# Fitting a nanobody to parvalbumin

How does a binder grip a surface where small nonpolar side chains lie among long, charged ones? Nonpolar groups benefit from being covered, while charges are costly to take out of water unless they find a partner. This site on parvalbumin, a calcium-binding protein of jawed vertebrates, poses that problem for a 118-residue nanobody.

Target sequence: MAITDFLAASDITSAINACQAKDSFSPKTFFATVGLSKKSPPEIEKVFRILDQDKSGFIEQDELQLFLQNFSKGARTLTAAETRAFMMAGDMDGDGKIGWEEFSNLVNSS

Starting nanobody: EVQLVESGGGLVQPGGSLTLSCAASGFKGRPLYMAWYRQAPGKKRELVAGIFSNDVTYYMDSVKGRFTISRDNAKNSVYLQMNSLRAEDTAVYYCAAVASGDHASFYWGQGTLVTVSS

All structures and effects on binding described here are computed by a prediction model, and none is measured in a laboratory. Residues are numbered sequentially along each chain, without an antibody numbering scheme.

## D102S

What happens when serine replaces Asp102 in CDR3, the nanobody's third binding loop?

Predicted affinity falls. The swap removes a negative charge, but neither this design nor the starting one has a reliable placement on the target, so contacts cannot explain the loss. Asp102 stays.

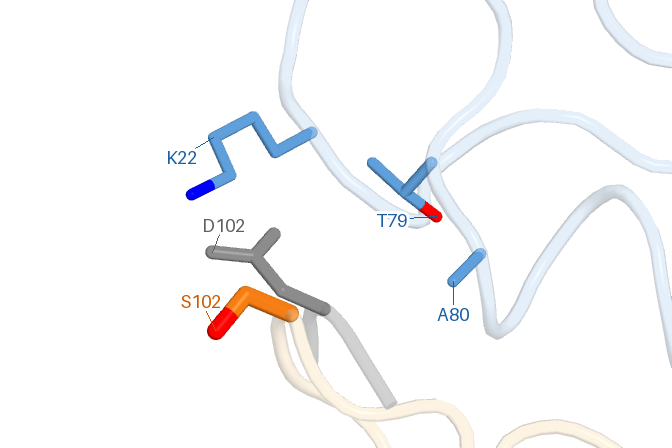
D102S, with the old side chain in gray, the new one in orange, and target residues Lys22, Thr79 and Ala80 in blue. Here and below, any dashes link polar atoms that lie close in one sampled model; a bond that most other predictions lack is treated as absent in the text.

## T57Y

How does the nanobody respond to tyrosine in place of Thr57 in CDR2?

The design scores about level with the starting sequence. Adding a large aromatic ring here leaves the binding arrangement uncertain, and the swap is dropped.

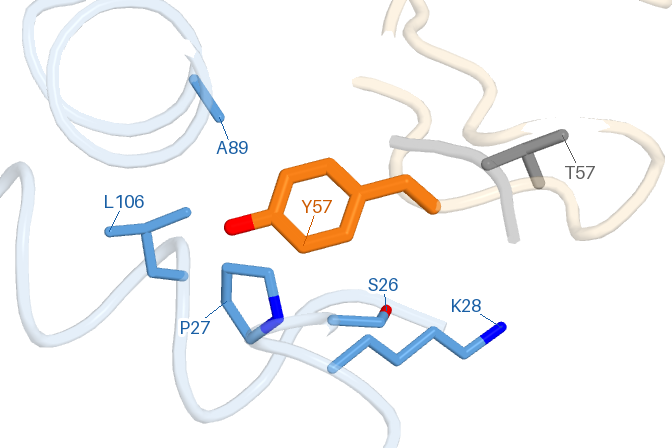
T57Y, shown with target residues Ser26, Pro27, Lys28, Ala89 and Leu106.

## F106E

What follows from trading Phe106 in CDR3 for glutamate?

Predicted affinity rises sharply. The nanobody now takes up a defined position, with its Glu106 forming a salt bridge to Arg84 on a target helix. Phenylalanine cannot pair charges in this way, so the bridge probably helps anchor the complex. This becomes the best design so far.

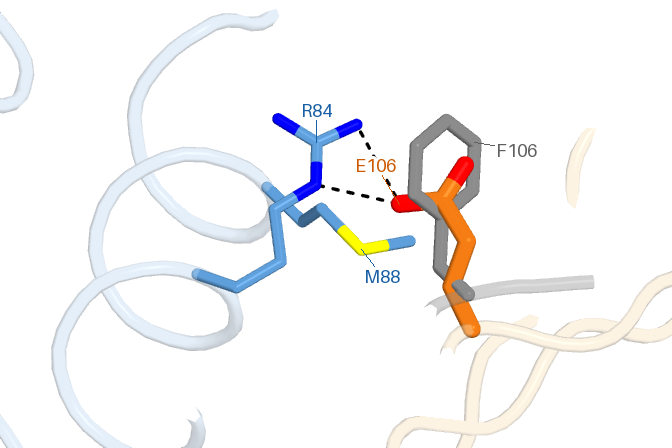
F106E, shown with target residues Arg84 and Met88.

## Y59F

What is the effect of removing the hydroxyl from Tyr59 in CDR2?

Predicted binding is essentially unchanged. Either ring only grazes the target's Met92 and Asn105, which suggests that the hydroxyl has little to do at this edge of the interface. Tyr59 stays.

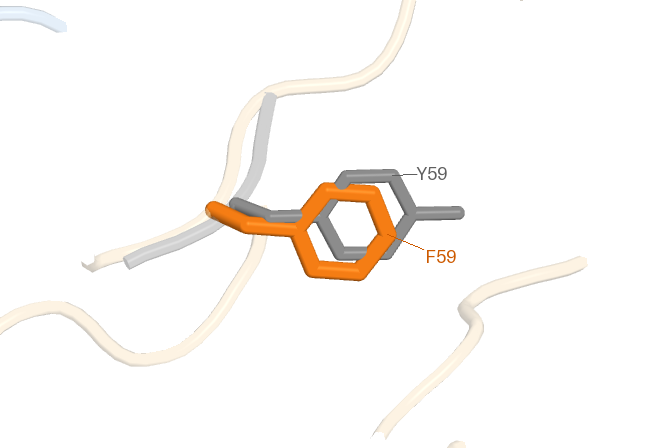
Y59F, with no target residue near enough to be drawn.

## L32W

How does the design fare with tryptophan replacing Leu32 in CDR1?

It comes out far behind in the prediction. Leucine rests against the target's Ala81, Glu82 and Ala85, whereas with tryptophan the nanobody no longer has a dependable placement. The double ring is probably too bulky to sit so close to the helix, and Leu32 is kept.

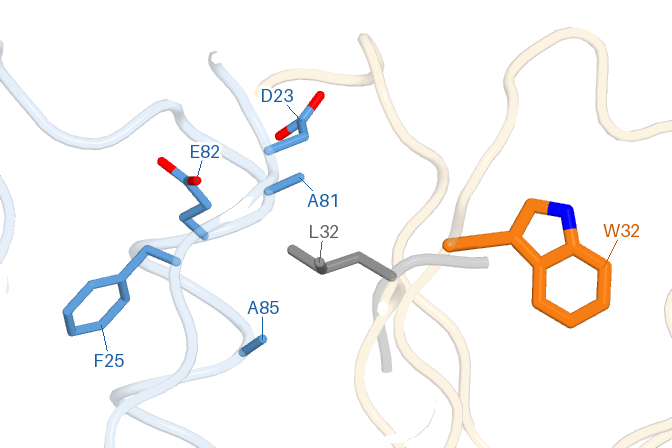
L32W, shown with target residues Asp23, Phe25, Ala81, Glu82 and Ala85.

## Y58W

What does tryptophan do in place of Tyr58 in CDR2?

It is predicted to diminish binding greatly. Tyrosine lies against the target's Pro27, Lys28 and Leu106 and hydrogen-bonds to the backbone of Lys28. Tryptophan gives these up and meets the target's Met92 and Ser109 instead. Those contacts appear to be a poor substitute for tyrosine's combination of fit and hydrogen bonding, so Tyr58 stays.

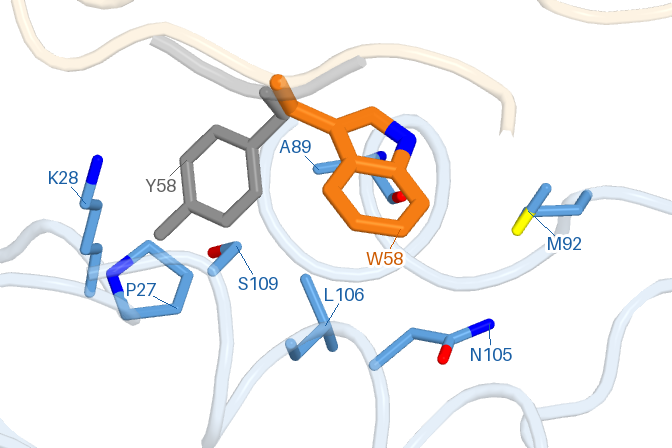
Y58W, shown with target residues including Pro27, Lys28, Met92, Leu106 and Ser109.

## Y33K

What if Tyr33 in CDR1 becomes lysine?

The design scores far below the best design so far. Tyrosine covers a nonpolar patch formed by the target's Ala85, Met88 and Ala89, and with lysine the model finds no convincing arrangement. A likely reason is that the swap removes a broad ring and brings a charge to a patch that cannot pair with it. Lysine is discarded.

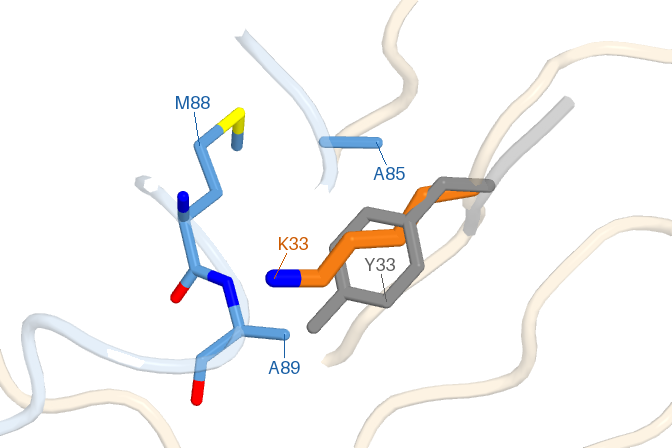
Y33K, laid onto the earlier design's pose, with target residues Ala85, Met88 and Ala89.

## Y33F

What if the same Tyr33 becomes phenylalanine?

This swap is predicted to boost binding. The ring still covers the target's Ala85, Met88 and Ala89, so the contacts alone do not explain the gain. Plausibly, a ring with no hydroxyl is easier to bury against nonpolar side chains. Phe33 is carried forward with Glu106.

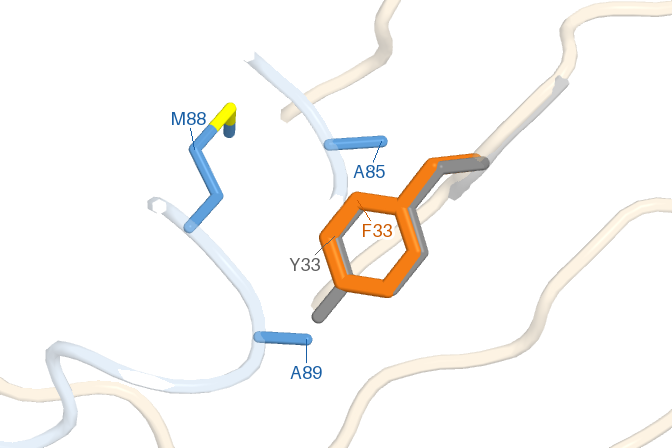
Y33F, shown with target residues Ala85, Met88 and Ala89.

## F52I

How does isoleucine compare with Phe52 in CDR2?

Predicted affinity falls steeply. Phenylalanine spans the target's Ser26, Pro27, Ala85 and Ala89, while isoleucine only brushes Phe25, Pro27 and Ala85. Hydrogen bonds also vanish between binder Asn54 and target Ser26, and between the backbone of binder Gly101 and target Asp23.

Binder Tyr58 gains a hydrogen bond to target Ser26, and binder Val98 meets target Arg84, but these do not compensate. The shorter, branched side chain seems unable to fill the ring's space, and Phe52 stays.

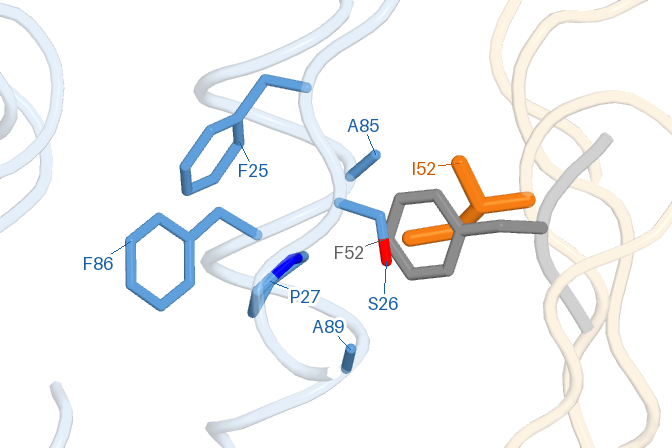
F52I, shown with target residues Phe25, Ser26, Pro27, Ala85, Phe86 and Ala89.

## A104G

What comes of trimming Ala104 in CDR3 to glycine?

Predicted affinity holds about steady. Alanine sits against the target's Ala80, whereas glycine only skims Ala80, Ala81 and Arg84. New contacts of binder Leu32 with target Asp23 and binder Val98 with target Arg84 may offset the missing methyl group. The swap is not kept.

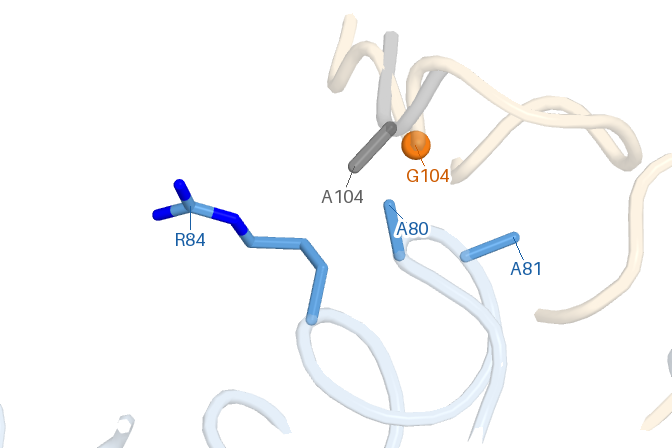
A104G, shown with target residues Ala80, Ala81 and Arg84.

## F52Y

What happens when the binder's Phe52 gains a hydroxyl?

The design roughly ties with the best design so far. Tyrosine keeps contact with the target's Ser26, Pro27 and Ala85, loses Ala89, and adds a hydrogen bond to the backbone of Ala85. That bond may do no more than repay the lost contact and the cost of taking a hydroxyl out of water. Phe52 remains.

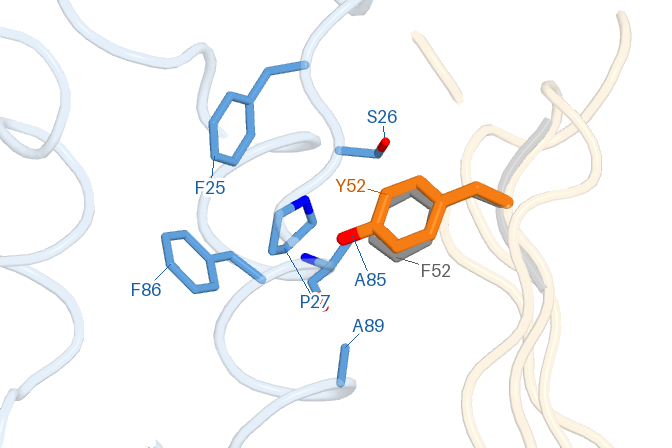
F52Y, shown with target residues Phe25, Ser26, Pro27, Ala85, Phe86 and Ala89.

## F33V

How does valine serve in place of Phe33 in CDR1?

The design comes out far behind in the prediction. Valine reaches the target's Ala85 but not Met88 or Ala89. Binder Tyr58 also loses its contacts with target Pro27 and Lys28, including the backbone hydrogen bond. Being nonpolar is apparently not enough at position 33, where the ring's reach may also help seat CDR2. Phe33 is retained.

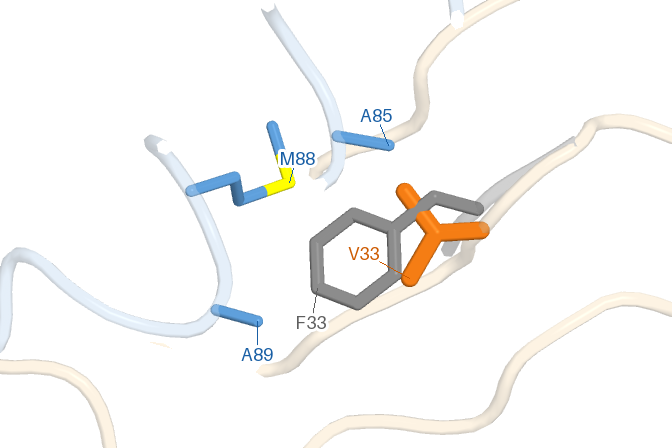
F33V, shown with target residues Ala85, Met88 and Ala89.

## E106D

What is the effect of shortening Glu106 in CDR3 to aspartate?

Predicted binding hardly moves. Aspartate preserves the salt bridge to the target's Arg84 and also touches Met88, while binder Val98 gains contact with target Arg84 and Ala85. The negative charge seems to matter more than side-chain length or these added contacts. Glu106 stays.

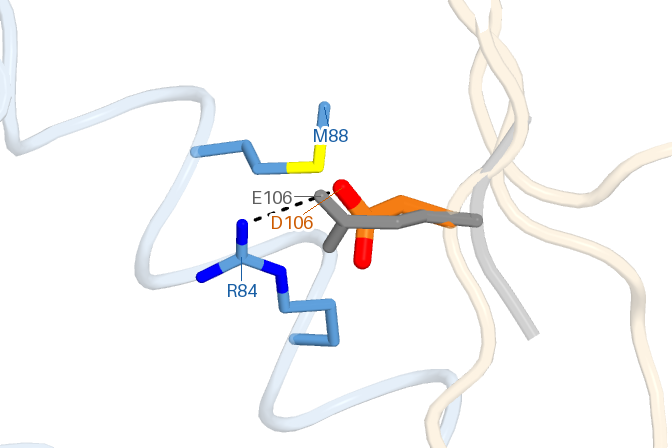
E106D, shown with target residues Arg84 and Met88.

## L32I

What if Leu32 in CDR1 becomes its isomer, isoleucine?

The two designs score about the same. Isoleucine keeps the target's Ala81 and Glu82 and trades Ala85 for Asp23, while binder Tyr58 loses contact with target Pro27. The position appears to tolerate different branching at the same size, in contrast to tryptophan's bulk. Leu32 is kept.

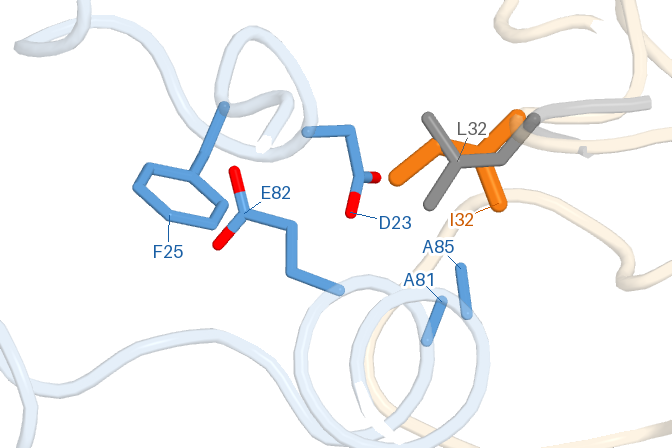
L32I, shown with target residues Asp23, Phe25, Ala81, Glu82 and Ala85.

## P31F

What follows from replacing Pro31 in CDR1 with phenylalanine?

The design scores above the best design so far. Neither residue makes lasting contact with the target, so direct contacts do not explain the result. Proline restricts the backbone, and replacing it might help the loop present Leu32 and Phe33, but that is conjecture. Phe31 is carried forward with Phe33 and Glu106.

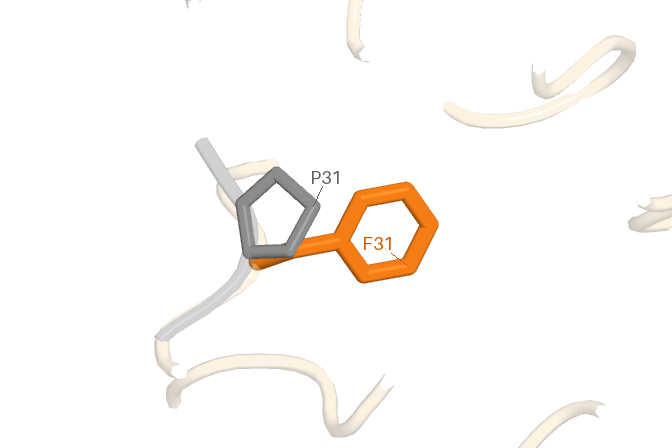
P31F, with no target residue near enough to be drawn.

## V56Y

How does the design fare when Val56 in CDR2 becomes tyrosine?

Predicted affinity falls. Valine leans on the target's Lys28, and tyrosine touches both Lys28 and Thr29, so the contacts offer no clear cause. The larger ring may fit awkwardly even as it reaches more of the target. Val56 stays.

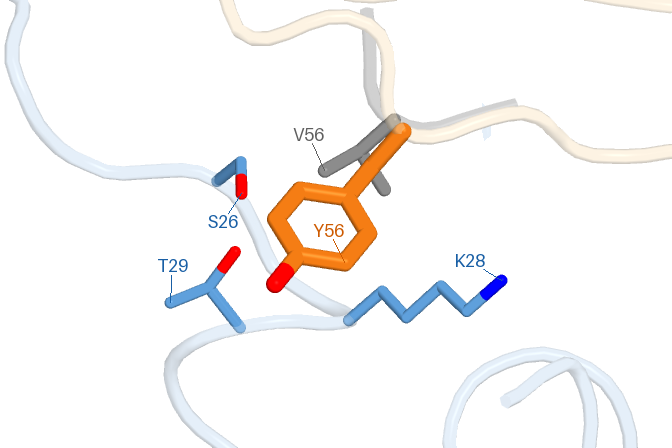
V56Y, shown with target residues Ser26, Lys28 and Thr29.

## F52N

What does asparagine do in place of the binder's Phe52?

It is predicted to diminish binding severely. Asparagine hydrogen-bonds to the target's Ser26 but gives up the ring's fit against Ser26, Pro27, Ala85 and Ala89. Binder Leu32 parts from target Ala85, and binder Asn54 and Tyr58 lose their hydrogen bonds to target Ser26 and the Lys28 backbone, respectively. Alongside the isoleucine and tyrosine designs, this suggests that an aromatic ring here supports the surrounding interface. Phe52 stays.

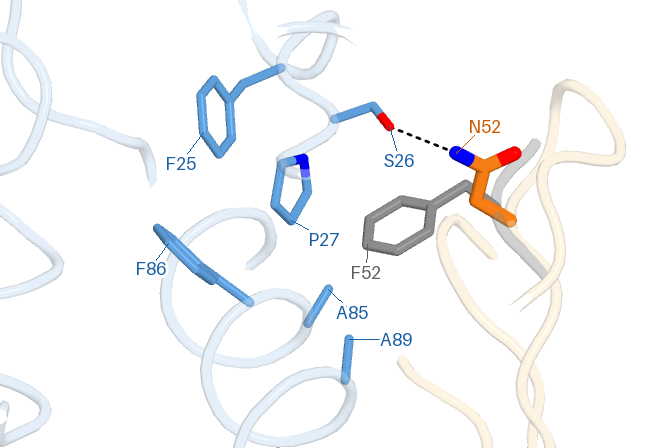
F52N, shown with target residues Phe25, Ser26, Pro27, Ala85, Phe86 and Ala89.

## P31F/Y33F/F106E

The best design overall carries P31F/Y33F/F106E. It comes out far ahead of the starting nanobody in the prediction, with moderate confidence in its modelled interface.

Final sequence: EVQLVESGGGLVQPGGSLTLSCAASGFKGRFLFMAWYRQAPGKKRELVAGIFSNDVTYYMDSVKGRFTISRDNAKNSVYLQMNSLRAEDTAVYYCAAVASGDHASEYWGQGTLVTVSS

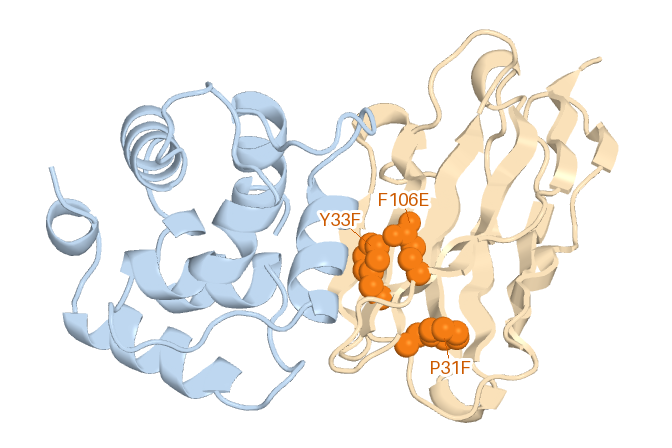
The whole final complex, with parvalbumin in pale blue, the nanobody in pale orange and the P31F/Y33F/F106E side chains as orange spheres.

## What this target wants from a binder

The predictions favor aromatic rings over the target's nonpolar surface. At binder position 33, phenylalanine does best of the residues tried, covering target Ala85, Met88 and Ala89. Position 52 takes phenylalanine or tyrosine to span target Pro27 and Ala85. Position 58 favors tyrosine, which bonds to the backbone of target Lys28, and position 32 suits a medium-sized leucine or isoleucine.

They also favor acids opposite the target's positive charges. Either glutamate or aspartate at binder position 106 pairs with target Arg84. Binder Asp102 pairs with target Lys22 in the final model, which may be why serine scores lower there. Phenylalanine is preferred to proline at binder position 31, for reasons the contacts do not reveal.

The binder swaps to avoid, by these predictions, are lysine or valine at 33, isoleucine or asparagine at 52, tryptophan at 32 or 58, and tyrosine at 56. An added contact or hydrogen bond does not by itself raise predicted affinity: the favored designs keep well-fitted rings on the nonpolar surface and a negative charge beside the target's Arg84.